Engineer: The target is KefG, the glutathione-regulated potassium-efflux system ancillary protein from Escherichia coli O1:K1 / APEC.

Target sequence: MMSQPAKVLLLYAHPESQDSVANRVLLKPATQLSNVTVHDLYAHYPDFFIDIPREQALLREHEVIVFQHPLYTYSCPALLKEWLDRVLSRGFASGPGGNQLAGKYWRSVITTGEPESAYRYDALNRYPMSDVLRPFELAAGMCRMHWLSPIIIYWARRQSAQELASHARAYGDWLANPLSPGGC

Starting minibinder sequence: MSKKEKIILILKEIADAYFHLTDKNLNQILDYEDVIAEINAKEKPSKAEKQIVKTFKKLIKINEKQVAKYEKKVAEVEKLIKELEEQ

This is the structural model for those sequences.
Amino acid sequence: MMSQPAKVLLLYAHPESQDSVANRVLLKPATQLSNVTVHDLYAHYPDFFIDIPREQALLREHEVIVFQHPLYTYSCPALLKEWLDRVLSRGFASGPGGNQLAGKYWRSVITTGEPESAYRYDALNRYPMSDVLRPFELAAGMCRMHWLSPIIIYWARRQSAQELASHARAYGDWLANPLSPGGC
Amino acid sequence: MSKKEKIILILKEIADAYFHLTDKNLNQILDYEDVIAEINAKEKPSKAEKQIVKTFKKLIKINEKQVAKYEKKVAEVEKLIKELEEQ
């Protein structure tokens, strides 16, 4: 390999990881890639006491930041929200002197418990997924990061084994060289 | 509730049960694969560890057959639900 793929920090947040086949299947290709650092937030911070300087150092070291989590209450698990609030601080991610994430890439990778059809203006959740994820897009903008199109695994528990394997292959192919032409 | 609506509810419960069984089998595969990966990372795995890898590979094949079986059952049940909803 003559060129170096972009370094990826994969922030994984699932409070009950062993109960999520879809997220476990998605993570497998990531653990085999040398350019990808998998950072399991619930495994590392089960007490919610986040080492902010360590997390900020990790962010500085990587070009692409991936947020992999289930959609909980139209958002994310509590520890990821705590991480966002504490780590993406003024003076680091935003505000005066807060340019440390500028130009980096944000990609959300989200599993849901409902089909895509449930996310329409005339459906149960009344809004498309892009509206549901707007707060994360706004957070990426606050950090002056590039917002990549989210990867959404709808109705994760109803995906076949073959469908899940296909998602994992596509995800792994992207992770291996995420900023290549045609990647996003 | 109509007779047709009751039948559809029962069929949905049956499909949910098959999804649960599929999920359990896939989790077991992932558990076995994690152990195999840990053993294969060793420079000198023991004789017992080598036997564990062989056994777990066989168990994975059994789980894969069960997943295929249950996914087929789900497809059959969902086809029946769709037919009843279209009457």
């Amino acid at each position: 390999m003559m060129s170096q793929p972009a370094k990826v920090l994969l922030l994984y947040a699932h409070p009950e990881s062993q109960d999520s086949v879809a997220n476990r299947v998605l993570l497998k290709p990531a653990t085999q890639l040398s350019n990808v650092t998998v950072h399991d937030l619930y495994a590392h911070y089960p007490d919610f006491f986040i080492d902010i300087p360590r997390e900020q150092a990790l962010l500085r070291e990587h070009e692409v930041i991936v947020f992999q989590h289930p959609l909980y209450t139209y958002s994310c698990p509590a520890l990821l929200k705590e991480w966002l609030d504490r780590v993406l601080s003024r003076g680091f991610a935003s505000g005066p002197g807060g340019n440390q994430l500028a130009g980096k890439y944000w990609r959300s990778v989200i599993t849901t418990g409902e089909p895509e059809s449930a996310y329409r203006y005339d459906a149960l959740n009344r809004y498309p997924m892009s509206d549901v994820l707007r707060p994360f897009e706004l957070a990426a903008g606050m950090c002056r990061m590039h917002w990549l199109s989210p990867i959404i695994i709808y109705w994760a528990r109803r995906q076949s084994a073959q469908e899940l394997a296909s998602h994992a292959r596509a995800y792994g192919d992207w992770l291996a060289n995420p900023l290549s032409p045609g990647g996003c | 509730m109509s007779k047709k609506e009751k039948i559809i509810l029962i069929l949905k419960e049956i499909a949910d049960a098959y999804f649960h069984l599929t999920d359990k089998n896939l989790n077991q595969i992932l558990d076995y694969e994690d152990v195999i990966a840990e053993i294969n990372a060793k420079e000198k795995p023991s004789k017992a560890e080598k036997q564990i890898v062989k056994t777990f590979k066989k168990l994975i094949k059994i789980n894969e057959k069960q997943v295929a079986k249950y996914e087929k059952k789900v497809a059959e049940v969902e086809k029946l639900i769709k037919e009843l909803e279209e009457q």

Analyst: The structures are all computed, so every effect on binding is a prediction rather than a measurement.

Engineer: What does Y18F do, in the binder's first helix?

Analyst: Predicted affinity stays about level, so Y18 remains. The mutation removes a hydroxyl from a ring that has no lasting contact with the target in either form. Nearby, binder H20 gains a hydrogen bond and packing with target R157, while binder D23 loses its salt bridge to that arginine. Those changes may offset each other.

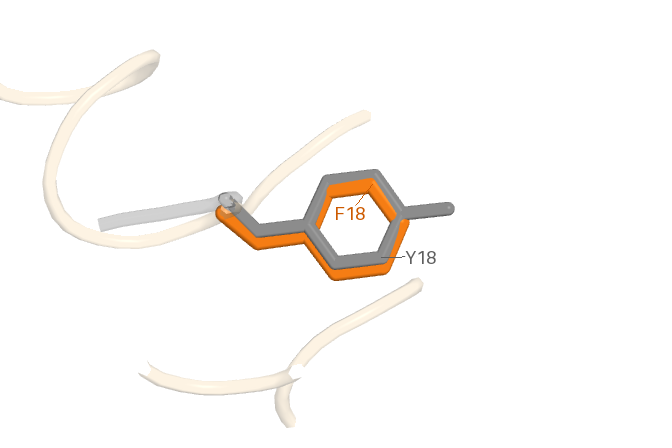
Y18F is shown with the old side chain in gray and the new one in orange; target residues, blue in these close-ups, are too distant to appear here. Each close-up shows one of several predicted models, with close polar atoms joined by dashes; some don't hold up in repeat predictions, and the text doesn't count them.

Engineer: And F19Y, at the next position along?

Analyst: This variant is expected to be a stronger binder and becomes the best design so far. Both rings rest against target R158, and an aromatic face generally suits arginine's flat, charged end. The added hydroxyl finds no new partner, so the contacts don't explain the gain.

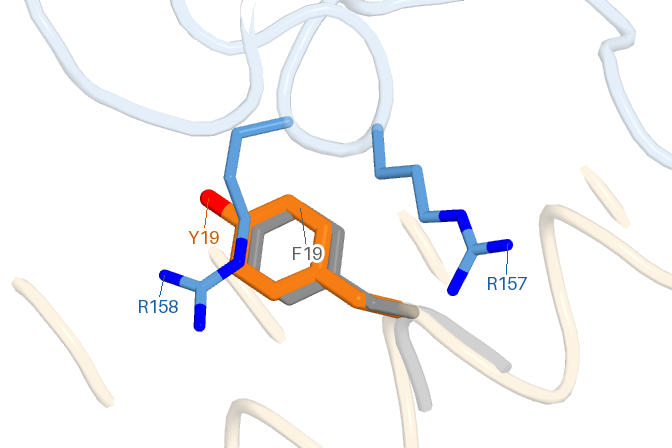
Binder mutation F19Y is shown beside target R157 and R158.

Engineer: From there, what happens with Y19W?

Analyst: Predicted affinity rises again, and W19 is carried forward. Where tyrosine lies against target R158 alone, tryptophan also reaches Q159 and S160 in the same loop. Its larger double ring probably helps by covering more of that loop while keeping an aromatic surface next to the arginine.

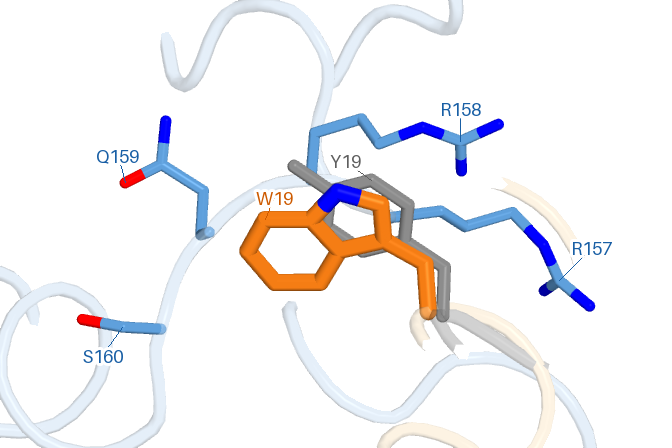
Binder mutation Y19W is shown with target R157, R158, Q159 and S160.

Engineer: How does K44E fare, reversing a charge in a binder loop?

Analyst: It scores about even with the best design so far and isn't kept. Neither lysine nor glutamate stays in touch with the target, which is probably why the charge matters little here. A hydrogen bond appears between the backbone of binder L30 and target R24, with no clear benefit.

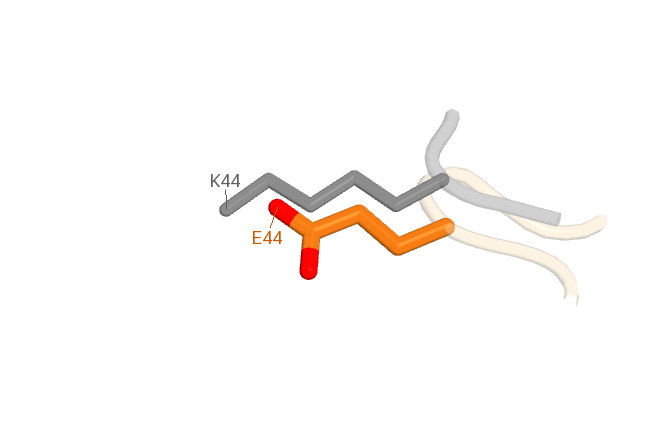
Binder mutation K44E is shown with no target residue near enough to draw.

Engineer: What about D31A, in the first helix?

Analyst: Predicted affinity falls sharply, so D31 stays. The aspartate forms a salt bridge with R24 on a target helix, and alanine's methyl group offers neither a charge nor a hydrogen bond. The variant can't be placed reliably on the target, so its contacts are unknown, but the result suggests that this pairing helps anchor the binder.

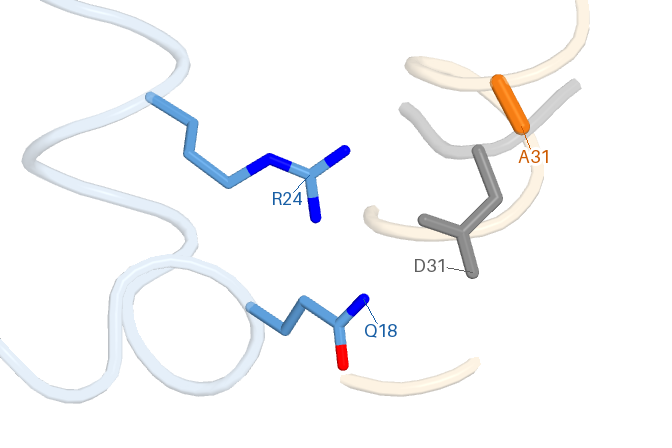
Binder mutation D31A is shown near target Q18 and R24.

Engineer: One helical turn earlier, what does N27H do?

Analyst: It comes out behind in the prediction and is dropped. Binder N27 hydrogen-bonds to target R24 and the backbone of target Q18, and sits against target V21. Histidine keeps all of that and also touches target D19 and S20. Elsewhere, binder D34 gains a salt bridge to target K28, while binder D23 loses its bridge to target R157. Fitting the bulkier ring may shift the interface unfavorably, despite the added contacts.

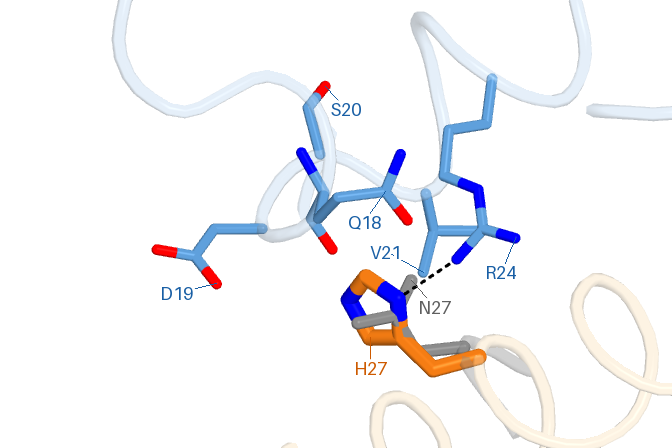
Binder mutation N27H is shown among target Q18, D19, S20, V21 and R24.

Engineer: How does L30D turn out, on the same helix?

Analyst: It is expected to be a much weaker binder, and L30 is retained. The leucine nestles against target V21, R24, V25 and K28, where the valines and the hydrocarbon stretches of the basic side chains offer a nonpolar surface. With aspartate, no dependable bound arrangement emerges. A short, charged group probably can't replace that packing and is costly to pull out of water, even with positive charges nearby.

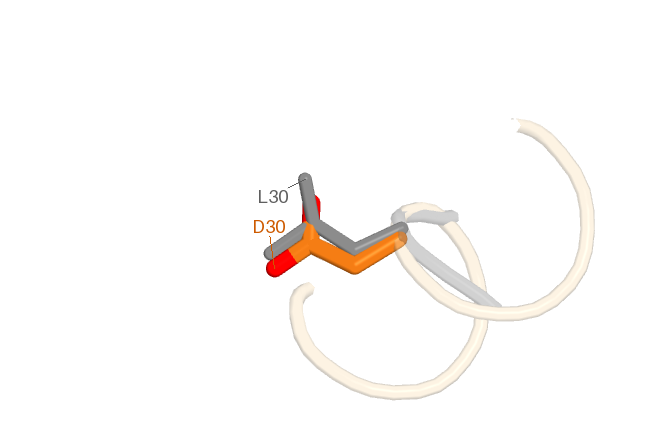
L30D is shown with the old binder overlaid on the new pose and no target residue close enough to draw.

Engineer: In the binder's second helix, what comes of E71M?

Analyst: That variant scores far below the best design so far and is set aside. Binder E71 lies against target S160 and hydrogen-bonds to the backbone of target A161, where a loop gives way to a helix. A carboxylate suits the exposed backbone NH groups at a helix's start, whereas methionine is a poor partner for them. That may account for the loss, though the variant's position on the target is too uncertain to tell.

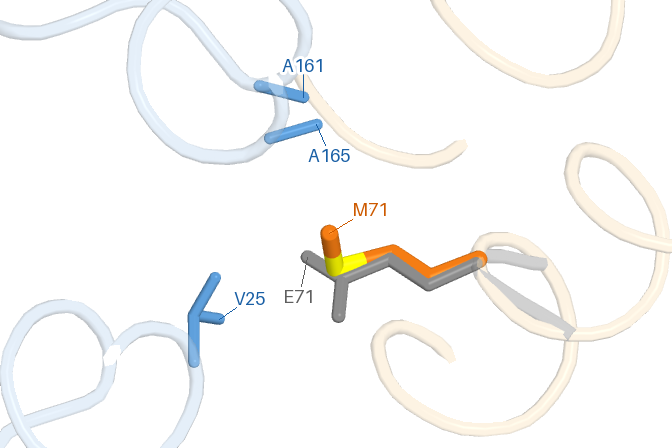
E71M is shown with target V25, A161 and A165, with the old binder overlaid on the new pose.

Engineer: Back at binder position 19, what does W19K give?

Analyst: Predicted affinity falls a long way, so tryptophan stays. Lysine still touches target R158, but it brings like charges together and gives up the contacts with target Q159 and S160. Binder D16 also loses its salt bridge to target R158, and binder N27 lets go of target Q18 and V21. New contacts from binder H20, D23 and D34 apparently don't compensate. Both repulsion and the missing ring could contribute.

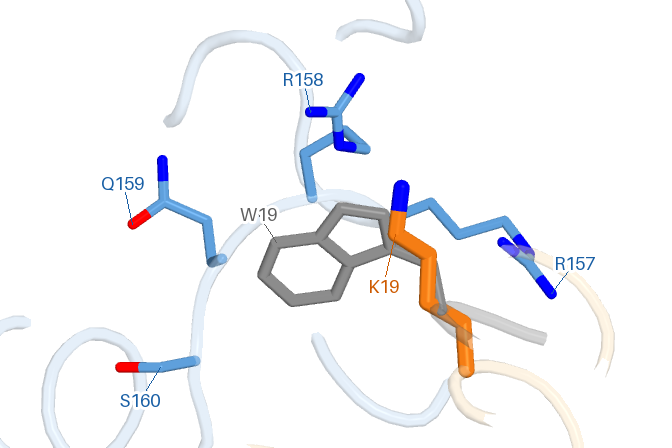
Binder mutation W19K is shown beside target R157, R158, Q159 and S160.

Engineer: What is the effect of N27V?

Analyst: The prediction is roughly a tie, and N27 remains. Valine can't make asparagine's side-chain hydrogen bonds and only grazes target Q18, V21 and R24. Meanwhile, the backbone of binder L30 gains a hydrogen bond to target R24, and binder D34 gains a salt bridge to target K28. Either those make up the difference, or asparagine's bonds add little. Set beside histidine, this suggests that a compact shape matters more here than hydrogen bonding.

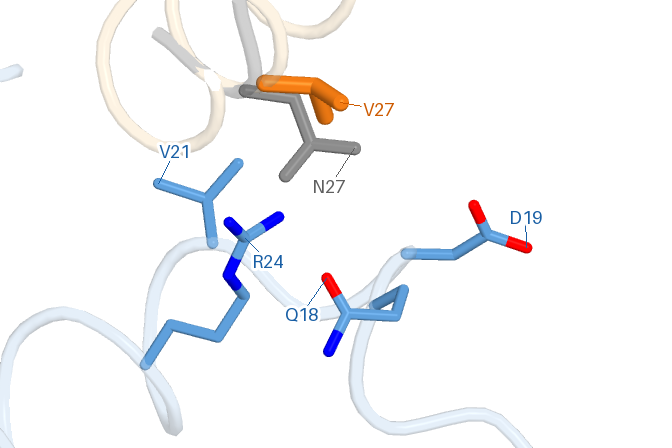
Binder mutation N27V is shown with target Q18, D19, V21 and R24.

Engineer: And D23W, also in the first helix?

Analyst: It is expected to be a weaker binder and isn't adopted. Aspartate's salt bridge to target R157 gives way to ring contacts with target D19, V21 and R157. Hydrogen bonds also appear from binder H20 to target R157 and from the backbone of binder L30 to target R24. The extra contact seems not to repay the loss of a charged partner for the target loop.

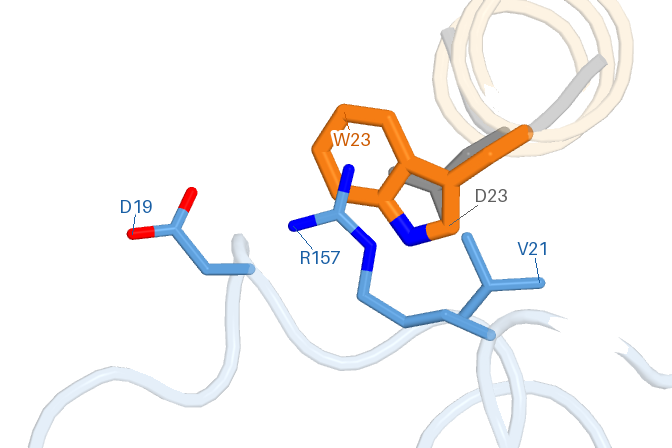
Binder mutation D23W is shown next to target D19, V21 and R157.

Engineer: How does D31S compare with the best design so far?

Analyst: It scores below it, so aspartate is kept. Serine still reaches target R24, but with a hydrogen bond in place of the salt bridge. The setback is smaller than with alanine, which fits a graded preference: a negative charge serves this arginine best, a neutral polar group partly substitutes, and a methyl group serves worst.

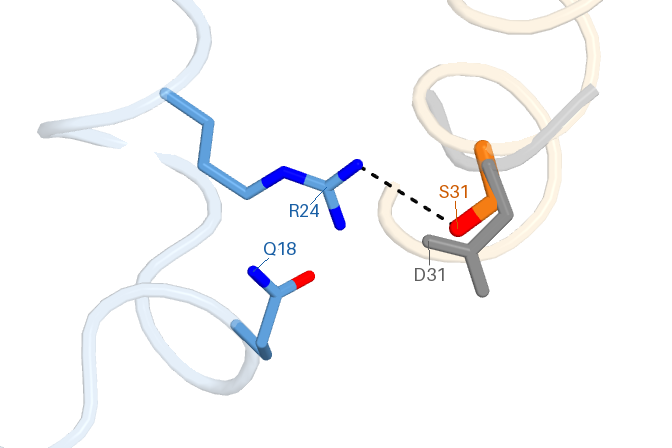
Binder mutation D31S is shown with target Q18 and R24.

Engineer: What happens with N27Y?

Analyst: The variant comes out far behind in the prediction and is discarded. Asparagine fits among target Q18, V21 and R24, but with tyrosine there is no trustworthy placement to inspect. Crowding is a plausible cause, since compact valine is tolerated, histidine does worse, and the still larger tyrosine does much worse.

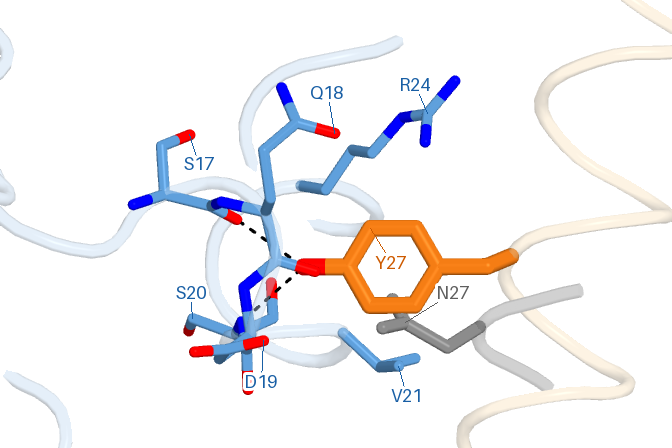
Binder mutation N27Y is shown among target S17, Q18, D19, S20, V21 and R24.

Engineer: What about W19E, which puts a negative charge at that position?

Analyst: Predicted affinity falls steeply, and W19 stays. Glutamate could in principle pair with target R158, yet the modeled binder finds no convincing way to sit on the target. With both charges doing badly and tryptophan leading the aromatics, the likely need is a broad ring lying across target R158, Q159 and S160.

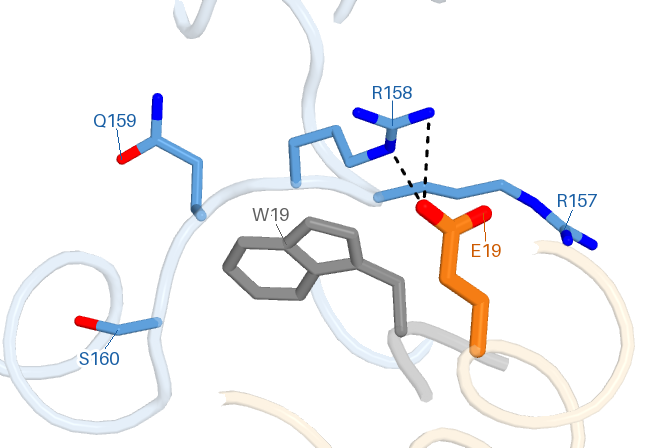
Binder mutation W19E is shown alongside target R157, R158, Q159 and S160.

Engineer: How does D23M do?

Analyst: It is expected to be a far weaker binder and is left behind. Methionine trades the salt bridge with target R157 for nonpolar contact with target V21 and L164. Binder W19 rearranges too, losing its packing against target R158 and Q159 while touching R157 and hydrogen-bonding to the backbones of R157 and Q159. The bridge from binder D16 to target R158 disappears. A nonpolar residue here may therefore both remove a polar link and unsettle the neighboring hold on the loop.

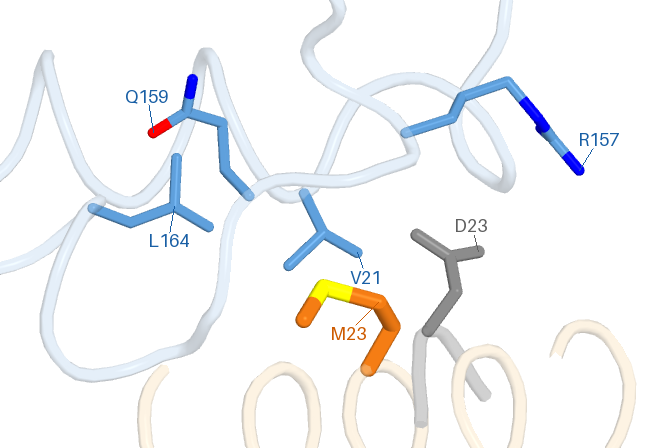
Binder mutation D23M is shown with target V21, R157, Q159 and L164.

Engineer: And what does D23R do?

Analyst: It comes out ahead in the prediction and becomes the best design so far. The salt bridge to target R157 is gone, but arginine lies against target V21 and R157 and hydrogen-bonds to the backbones of target A156, R157 and Q159. Its long stem supplies packing, and its tip can donate to several carbonyl oxygens. Those backbone bonds, which neither tryptophan nor methionine makes here, probably outweigh the cost of a positive charge near the target's arginines.

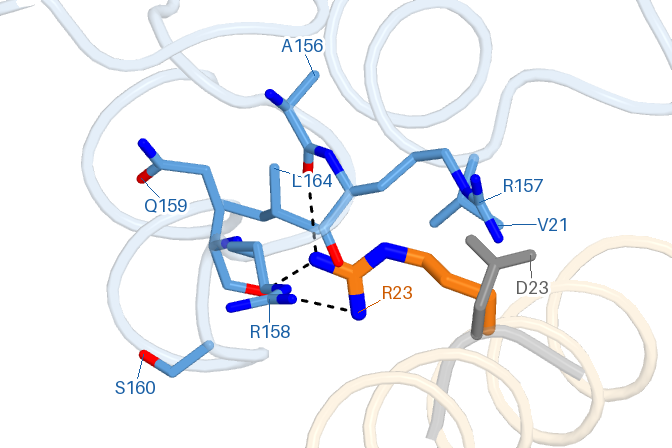
Binder mutation D23R is shown with target V21, L164 and the loop from A156 to S160.

Engineer: Which design is best overall?

Analyst: The one carrying F19W/D23R, which is expected to be a much stronger binder than the starting design and has a confidently predicted interface.

Its sequence is: MSKKEKIILILKEIADAYWHLTRKNLNQILDYEDVIAEINAKEKPSKAEKQIVKTFKKLIKINEKQVAKYEKKVAEVEKLIKELEEQ

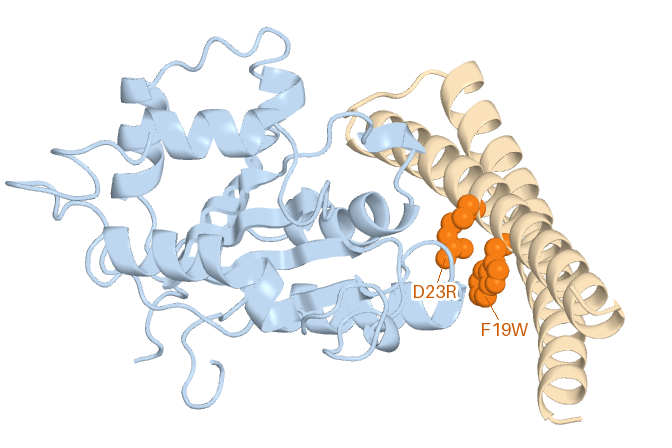
The final complex is shown with the target in pale blue, the binder in pale orange and the side chains changed by F19W/D23R as orange spheres.

Engineer: So what does this target want from a binder?

Analyst: The predictions favor a hold on two neighboring patches. At the target loop from A156 to S160, they favor a large aromatic at binder position 19, with tryptophan the best of those tried, and arginine at 23 to bond with the backbone. Binder E71 appears important as an acceptor for the backbone of target A161. Binder D16 and E78 form salt bridges with target R158 in the final design, though no variant tests them.

Along the target helix bearing V21, R24, V25 and K28, the predictions favor nonpolar leucine at binder position 30, a negative charge at 31, and a compact residue such as asparagine or valine at 27. Binder L26 touches target V21, while binder E33 and D34 pair with target K28 and R24 respectively, all likewise untested.

The changes to avoid in the binder are a charge in place of the ring at 19, mainly hydrophobic side chains at 23, bulky rings at 27, aspartate at 30, and loss of the carboxylate at 31 or 71. The mutations tried away from the interface, at binder positions 18 and 44, leave predicted affinity about where it is.